The target was an HD-GYP domain-containing protein from unclassified Acidobacteriota, and the sequence used may represent one domain of it. Its site was a largely helical surface where nonpolar side chains lay among charged ones.

Target sequence: MVPGADPEAVADEQRRAHQLRVVVDLTCAVLRQGRLRRAEAEELVAATRRRALELFPGKEDVFDLVLAPRFARLLEEFVRPRDGARVLPFRRR

Starting binder, a 115-residue nanobody: QLQLVESGGGLVQAGGSMRLSCAASRNIADMLVGWHRQAPGKQRELVAKIEGTSPDYADSVKGRFTISRDNTKNTVYLQMNSLKVEDTAVYYCAAIDEALFRLYWGQGTQVTVSS

Structure prediction before any mutation:
């Protein structure tokens, strides 16, 4: 038991954690649909990061260790350049 | 609410091996756990992390270091082989409770690699 823990502070932290989980789950679901262009997907991830840090100021390290790699994997799996950047060297003609 | 205590550090010759342990005060099976290190005058850097059974390593330690955990003992390990002078640092255990978006740190253990 942590001495001096404020029940209202604990409840508030839990509410913010729940809100973040909902936002993260939505971001993951949208990315997995594969319907966003790379720039749009990257903006969605950036917006998710901003929201996370509004809910938990000063927790950049938690985001970077847990969520950033998760989003990076989703971007690579489901969101690839649709403009054909990987084929453009041949198509530059 | 979570205490992490590192052990196993000390002085070792270059080329040698050392195993660090991190004892947690309660169950950490559902947490991302890892090891960071900080050399004097440098920023703390991630060395290795493991989520579930999926480890990930800094490029500088790949092939030399192995992270593992024993959930029955609430303990995380870092096996360090082929140690280099550049590995000299204070090593910190870390655990992340994603459900609460909270990062816990140990107090650190010194590893010194002599040539």
């Amino acid at each position: 038991m942590v001495p001096g823990a404020d029940p209202e502070a604990v409840a508030d932290e839990q509410r913010r954690a729940h809100q973040l989980r909902v936002v993260v789950d939505l971001t993951c679901a949208v990315l997995r649909q594969g319907r966003l262009r790379r720039a749009e997907a990257e903006e969605l991830v950036a917006a998710t990061r901003r929201r996370a840090l509004e809910l938990f100021p000063g927790k950049e390290d938690v985001f970077d260790l847990v969520l950033a790699p998760r989003f990076a994997r989703l971007l690579e799996e489901f969101v690839r350049p649709r403009d054909g950047a990987r084929v453009l060297p041949f198509r530059r003609r | 609410q979570l205490q992490l205590v590192e052990s196993g550090g000390g002085l070792v010759q270059a080329g040698g091996s050392m195993r660090l342990s991190c004892a947690a005060s309660r169950n950490i099976a559902d947490m991302l756990v890892g090891w960071h290190r900080q050399a004097p005058g440098k920023q703390r850097e991630l060395v290795a992390k493991i989520e579930g059974t999926s480890p990930d390593y800094a490029d500088s330690v790949k092939g030399r270091f192995t992270i593992s955990r024993d959930n029955t003992k609430n303990t995380v390990y870092l096996q360090m082989n082929s140690l280099k002078v550049e590995d000299t640092a204070v090593y910190y255990c870390a655990a992340i409770d994603e459900a609460l978006f909270r990062l816990y740190w140990g107090q650190g253990t010194q590893v010194t690699v002599s040539s």

Numbering runs sequentially along each chain and follows no antibody scheme. All structures and binding outcomes were predicted, and none was measured. Each mutant was compared with its parent, the best design up to that point.

The first mutant, Ile96Tyr + Phe101Met, altered the binder's CDR3 loop. Ile96 had touched target Val62, Leu65 and Val66, while Phe101 lay in a target pocket of Leu20, Phe56, Lys59, Val62, Phe63 and Leu67. The predicted interaction suffered greatly. Tyr96 kept only Val66, and Met101 lost Leu67 and a backbone hydrogen bond to Lys59. Poorer nonpolar packing at either position could have been responsible.

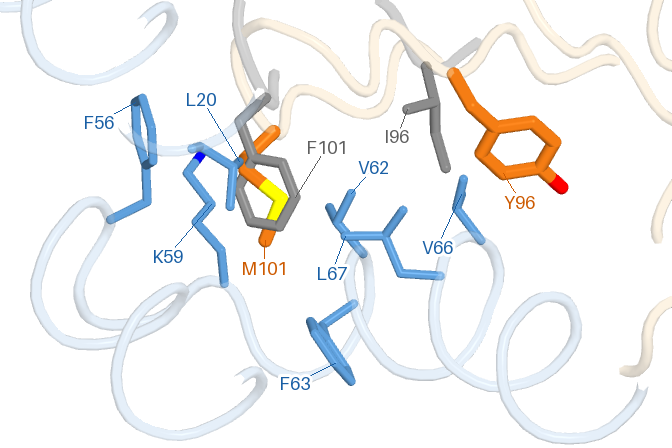
Ile96Tyr + Phe101Met, with old side chains in gray, new ones in orange, and target residues including Phe56, Val62 and Val66 in blue. Each close-up shows one of several predicted models, with close polar atoms joined by dashes; the description keeps to bonds found in a majority of the models.

Leu103Gln replaced a CDR3 leucine that rested against target Asp61. This mutant was predicted to bind better and became the parent. Gln103 only grazed target Asp61, Val62 and Leu65, so the gain may have come from removing a greasy side chain from beside a carboxylate.

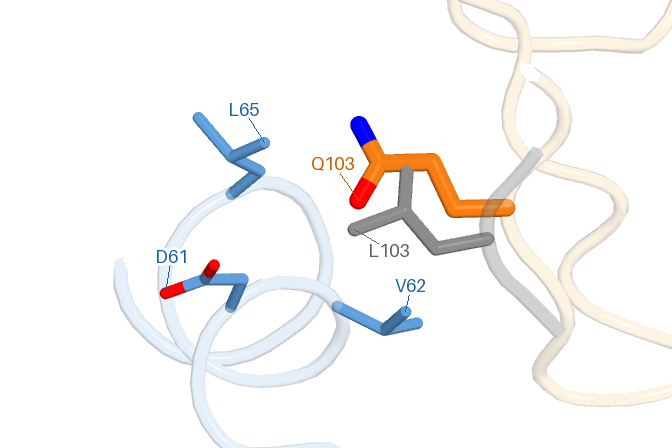
Leu103Gln beside target Asp61, Val62 and Leu65.

Phe101Leu exchanged the aromatic ring in the pocket for a smaller aliphatic group. Modelled affinity was higher than the parent's, and the edit was carried forward. Leu101 retained target Leu20, Lys59, Val62 and Phe63. Binder Leu100 now reached target Glu13 and Phe56, and binder Glu98 shifted from target Val66 to Leu67, suggesting that leucine let the neighboring residues settle more favorably.

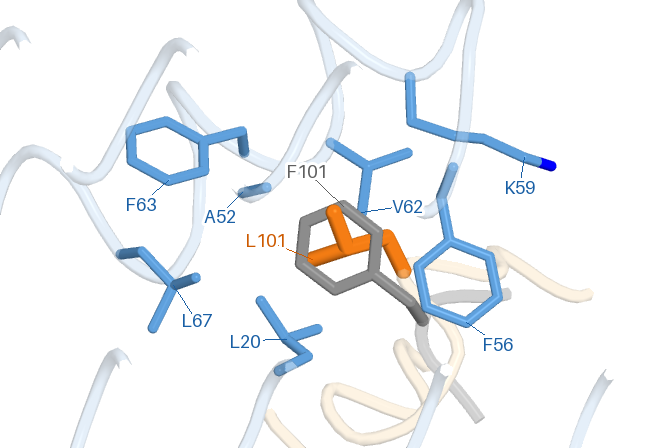
Phe101Leu among target Leu20, Phe56, Val62 and Phe63.

Leu101Phe + Gln103Lys returned the ring to the pocket and replaced the glutamine that skimmed target Val62 and Leu65. The pair tended to worsen predicted binding. Lys103 formed a salt bridge with target Asp61, but binder Leu100 and Glu98 lost their recently gained contacts. The bridge apparently did not offset the return of phenylalanine, although lysine was not tested alone.

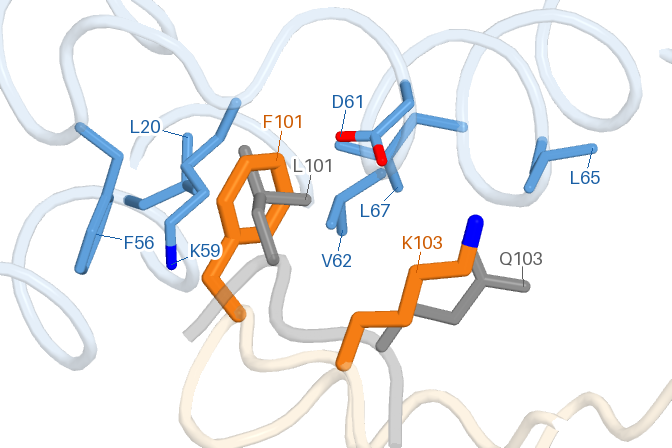
Leu101Phe + Gln103Lys with target Phe56, Lys59 and Asp61.

Leu101Asn put an amide where leucine had touched target Leu20, Lys59, Val62 and Phe63. The prediction placed it far below the parent. No reliable binding arrangement emerged. Asparagine is close to leucine in size, so the cost of burying a polar group was a likely cause.

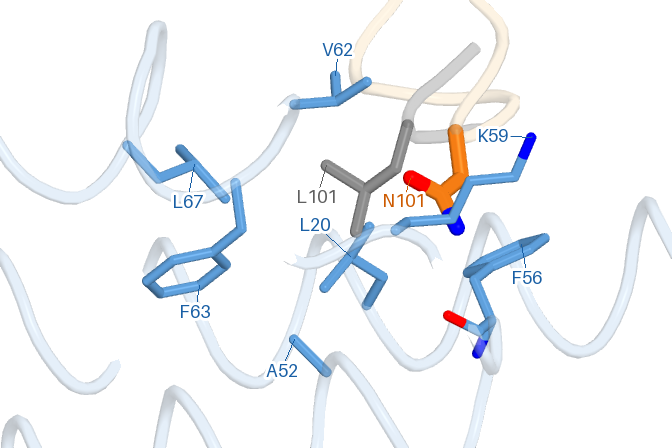
Leu101Asn laid onto the parent's pose, near target Leu20, Val62 and Phe63.

Val33Pro changed a CDR1 residue with no consistent target contact. The computed interaction was essentially unaffected, and the parent was retained. Pro33 also stayed off the target, which may explain the tolerance. New contacts from binder Leu46 to target Leu65 and from binder Glu51 to target Arg73 brought no evident benefit.

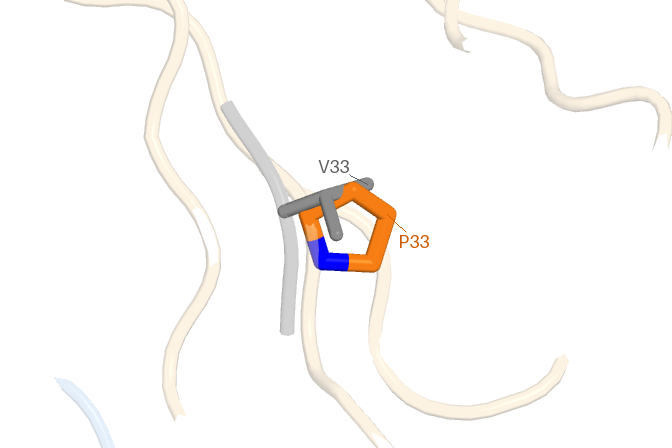
Val33Pro, with no target residue near enough to be drawn.

In Leu32Ile + Glu98Tyr, the CDR1 leucine had touched target Val66, and the CDR3 glutamate had touched target Leu67 and formed a salt bridge with Arg70. The mutant was expected to bind much worse. It could not be placed on the target with confidence. Loss of the bridge was a plausible cause, but this mutant did not separate the edits.

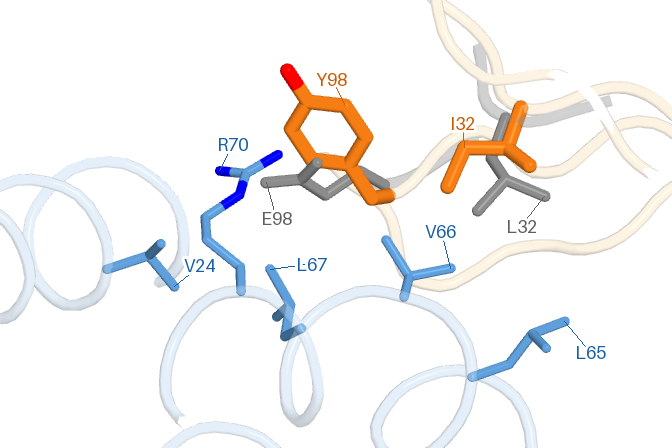
Leu32Ile + Glu98Tyr near target Val66, Leu67 and Arg70.

Ala99Glu added a charge where a CDR3 alanine had lightly brushed target Ala17, Leu20 and Phe56. Predicted affinity was lower than the parent's. Glu99 gained a salt bridge with target Arg21, while binder Glu98 moved from target Leu67 to Val66. The longer side chain may have disturbed the loop more than the bridge repaid.

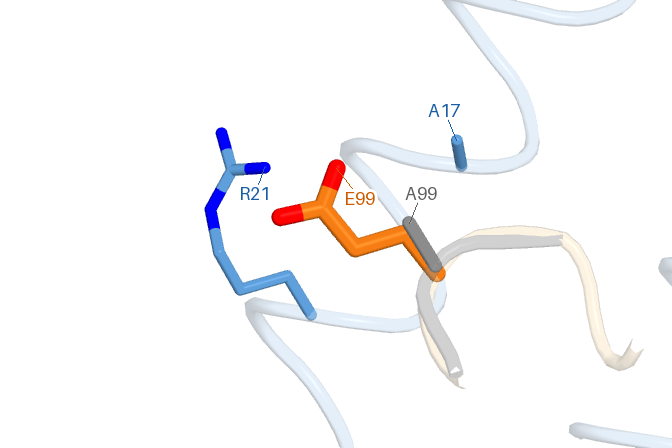
Ala99Glu with target Ala17 and Arg21.

Glu98Gln removed the charge paired with target Arg70 while preserving the shape that lay against Leu67. This edit sharply worsened modelled binding. Gln98 touched target Val66 instead and made only a hydrogen bond to Arg70, implying that the negative charge itself mattered.

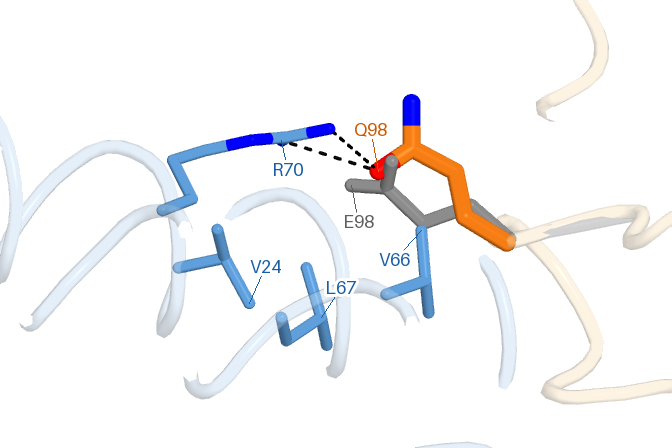
Glu98Gln beside target Val66, Leu67 and Arg70.

Glu98Gln + Ala99Val again neutralized the partner of target Arg70 and also enlarged the alanine near target Ala17. Computation placed the mutant far below the parent. Its position on the target was uncertain. Glu98Gln alone had caused a large drop, so the valine's contribution remained unknown.

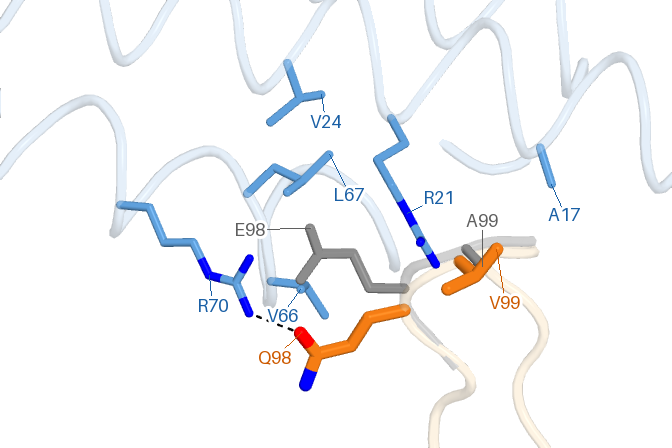
Glu98Gln + Ala99Val near target Ala17, Arg21 and Arg70.

Leu101Lys introduced a long, charged side chain where leucine met target Leu20 and Val62. The predicted interaction suffered severely. No dependable complex was obtained, probably because an ammonium group suited neither the nonpolar pocket nor the nearby target Lys59.

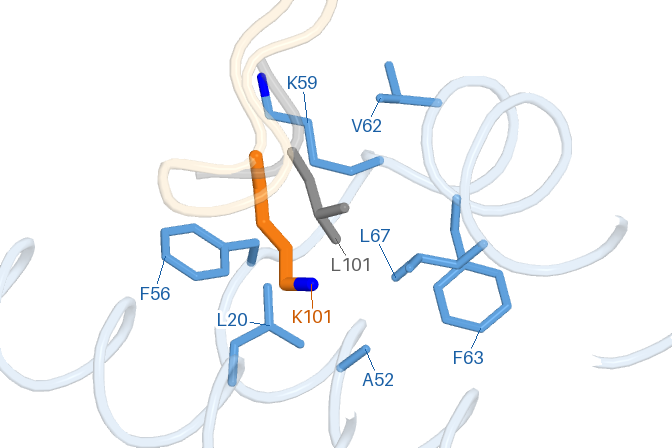
Leu101Lys superimposed on the parent's pose, with target Leu20, Lys59 and Val62.

Leu101Gly removed the side chain from that same pocket. The mutant was predicted to bind far worse. The model found no convincing placement, consistent with an unfilled pocket and a more flexible loop.

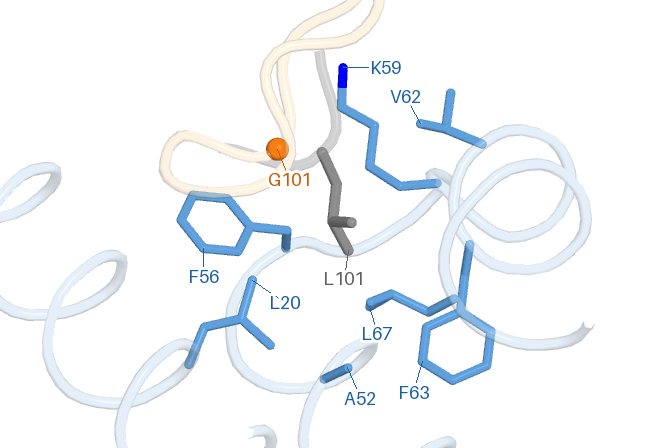
Leu101Gly laid onto the parent's pose, among target Leu20, Phe56 and Val62.

Leu101Tyr replaced the pocket leucine with a hydroxyl-bearing ring. Computed affinity was much lower than the parent's. Tyr101 hydrogen-bonded to the backbone of target Phe63 and, through its own backbone, to Lys59. As with phenylalanine, however, binder Leu100 lost target Glu13 and Phe56. The ring may have displaced its neighbors, with burial of the hydroxyl adding a further cost.

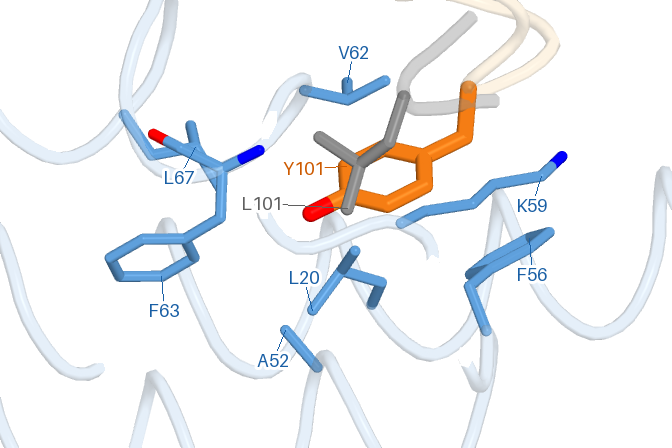
Leu101Tyr with target Phe56, Lys59 and Phe63.

Glu98Gln + Leu101Phe changed both the partner of target Arg70 and the pocket residue. Together the edits greatly weakened predicted binding. Gln98 touched target Val66 without bonding to Arg70, and Phe101 occupied the pocket while binder Leu100 lost target Phe56. Both substitutions had been unfavorable in single comparisons, so both probably contributed.

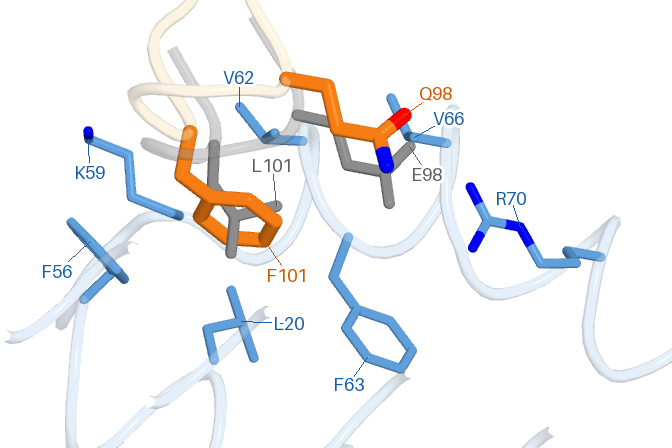
Glu98Gln + Leu101Phe near target Phe56, Val66 and Arg70.

Glu51Trp + Ala99Leu replaced a CDR2 glutamate that also formed a salt bridge with target Arg70, along with the alanine near target Ala17 and Leu20. The prediction ranked it far beneath the parent. No well-defined arrangement resulted, and either the lost charge or the added bulk could have been the cause.

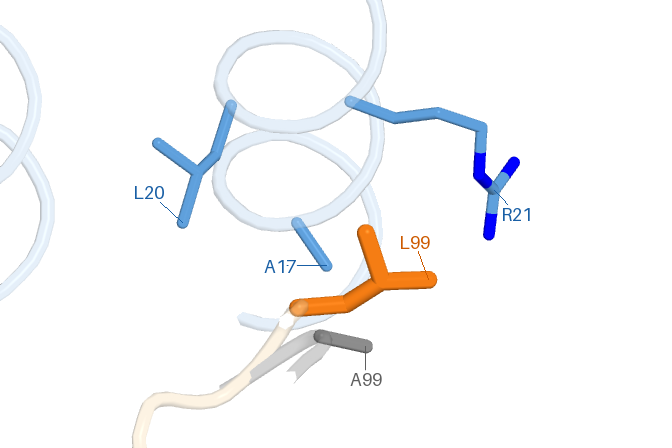
Ala99Leu with target Ala17, Leu20 and Arg21.

Ala99Tyr placed a large ring where alanine had only skirted target Ala17, Leu20 and Phe56. The modelled interaction suffered heavily. Tyr99 lay against target Arg21 instead. Like the glutamate result, this suggested that larger side chains did not fit where alanine sat.

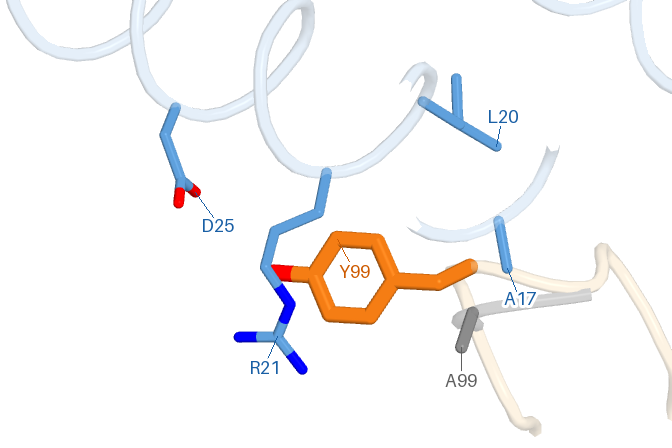
Ala99Tyr beside target Ala17, Arg21 and Asp25.

Leu32Ile + Val33Pro altered the CDR1 leucine touching target Val66 and its noncontacting neighbor. The mutant was predicted to bind better and became the parent. Ile32 still touched Val66 and Pro33 remained off the target, so the contacts did not explain the gain. Because Val33Pro alone had been neutral, isoleucine probably helped, either by itself or together with proline.

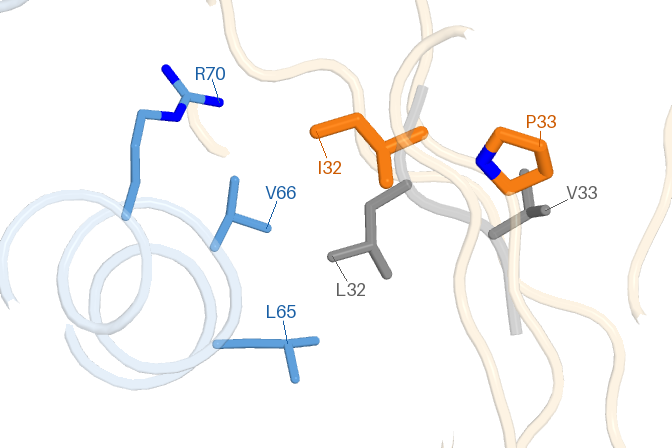
Leu32Ile + Val33Pro near target Leu65, Val66 and Arg70.

Leu101Ile moved the branch point of the side chain that touched target Leu20, Lys59 and Val62 in the new parent. Expected affinity was far lower. The binder had no trustworthy placement, suggesting that side-chain shape mattered here as well as hydrophobicity.

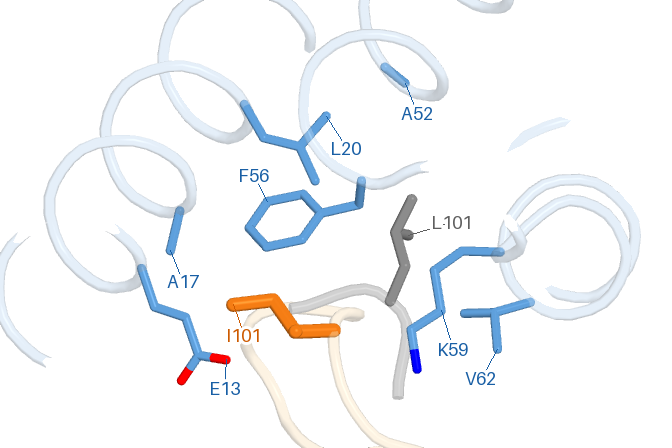
Leu101Ile among target Leu20, Phe56, Lys59 and Val62.

The best design overall carried Leu32Ile + Val33Pro + Phe101Leu + Leu103Gln. It was predicted to bind far better than the starting nanobody, with a confidently modelled interface.

Final sequence: QLQLVESGGGLVQAGGSMRLSCAASRNIADMIPGWHRQAPGKQRELVAKIEGTSPDYADSVKGRFTISRDNTKNTVYLQMNSLKVEDTAVYYCAAIDEALLRQYWGQGTQVTVSS

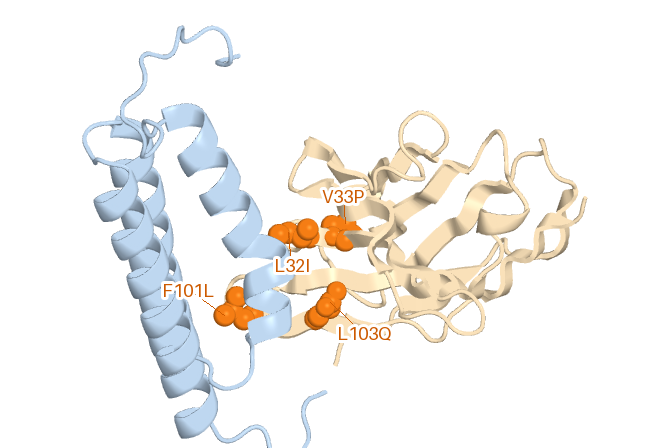
The final complex, with the target in pale blue, the binder in pale orange, and side chains that differ from the start as orange spheres.

The predictions favored an interface carried mainly by CDR3. Leucine was preferred at binder position 101, against target Leu20, Lys59 and Val62, and glutamate at 98, which shared target Arg70 with binder Glu51. Around them, binder Ile96 and Ile32 covered target Val66, binder Leu100 met target Phe56, and binder Arg102 paired with target Glu13, although these contributions were not isolated. The predictions also favored a small alanine at binder position 99, a polar glutamine at 103, and Ile32 together with Pro33. They argued against neutralizing Glu98, enlarging Ala99, or replacing Leu101 with glycine or an aromatic, polar, charged or beta-branched residue, even where the change added a hydrogen bond or salt bridge.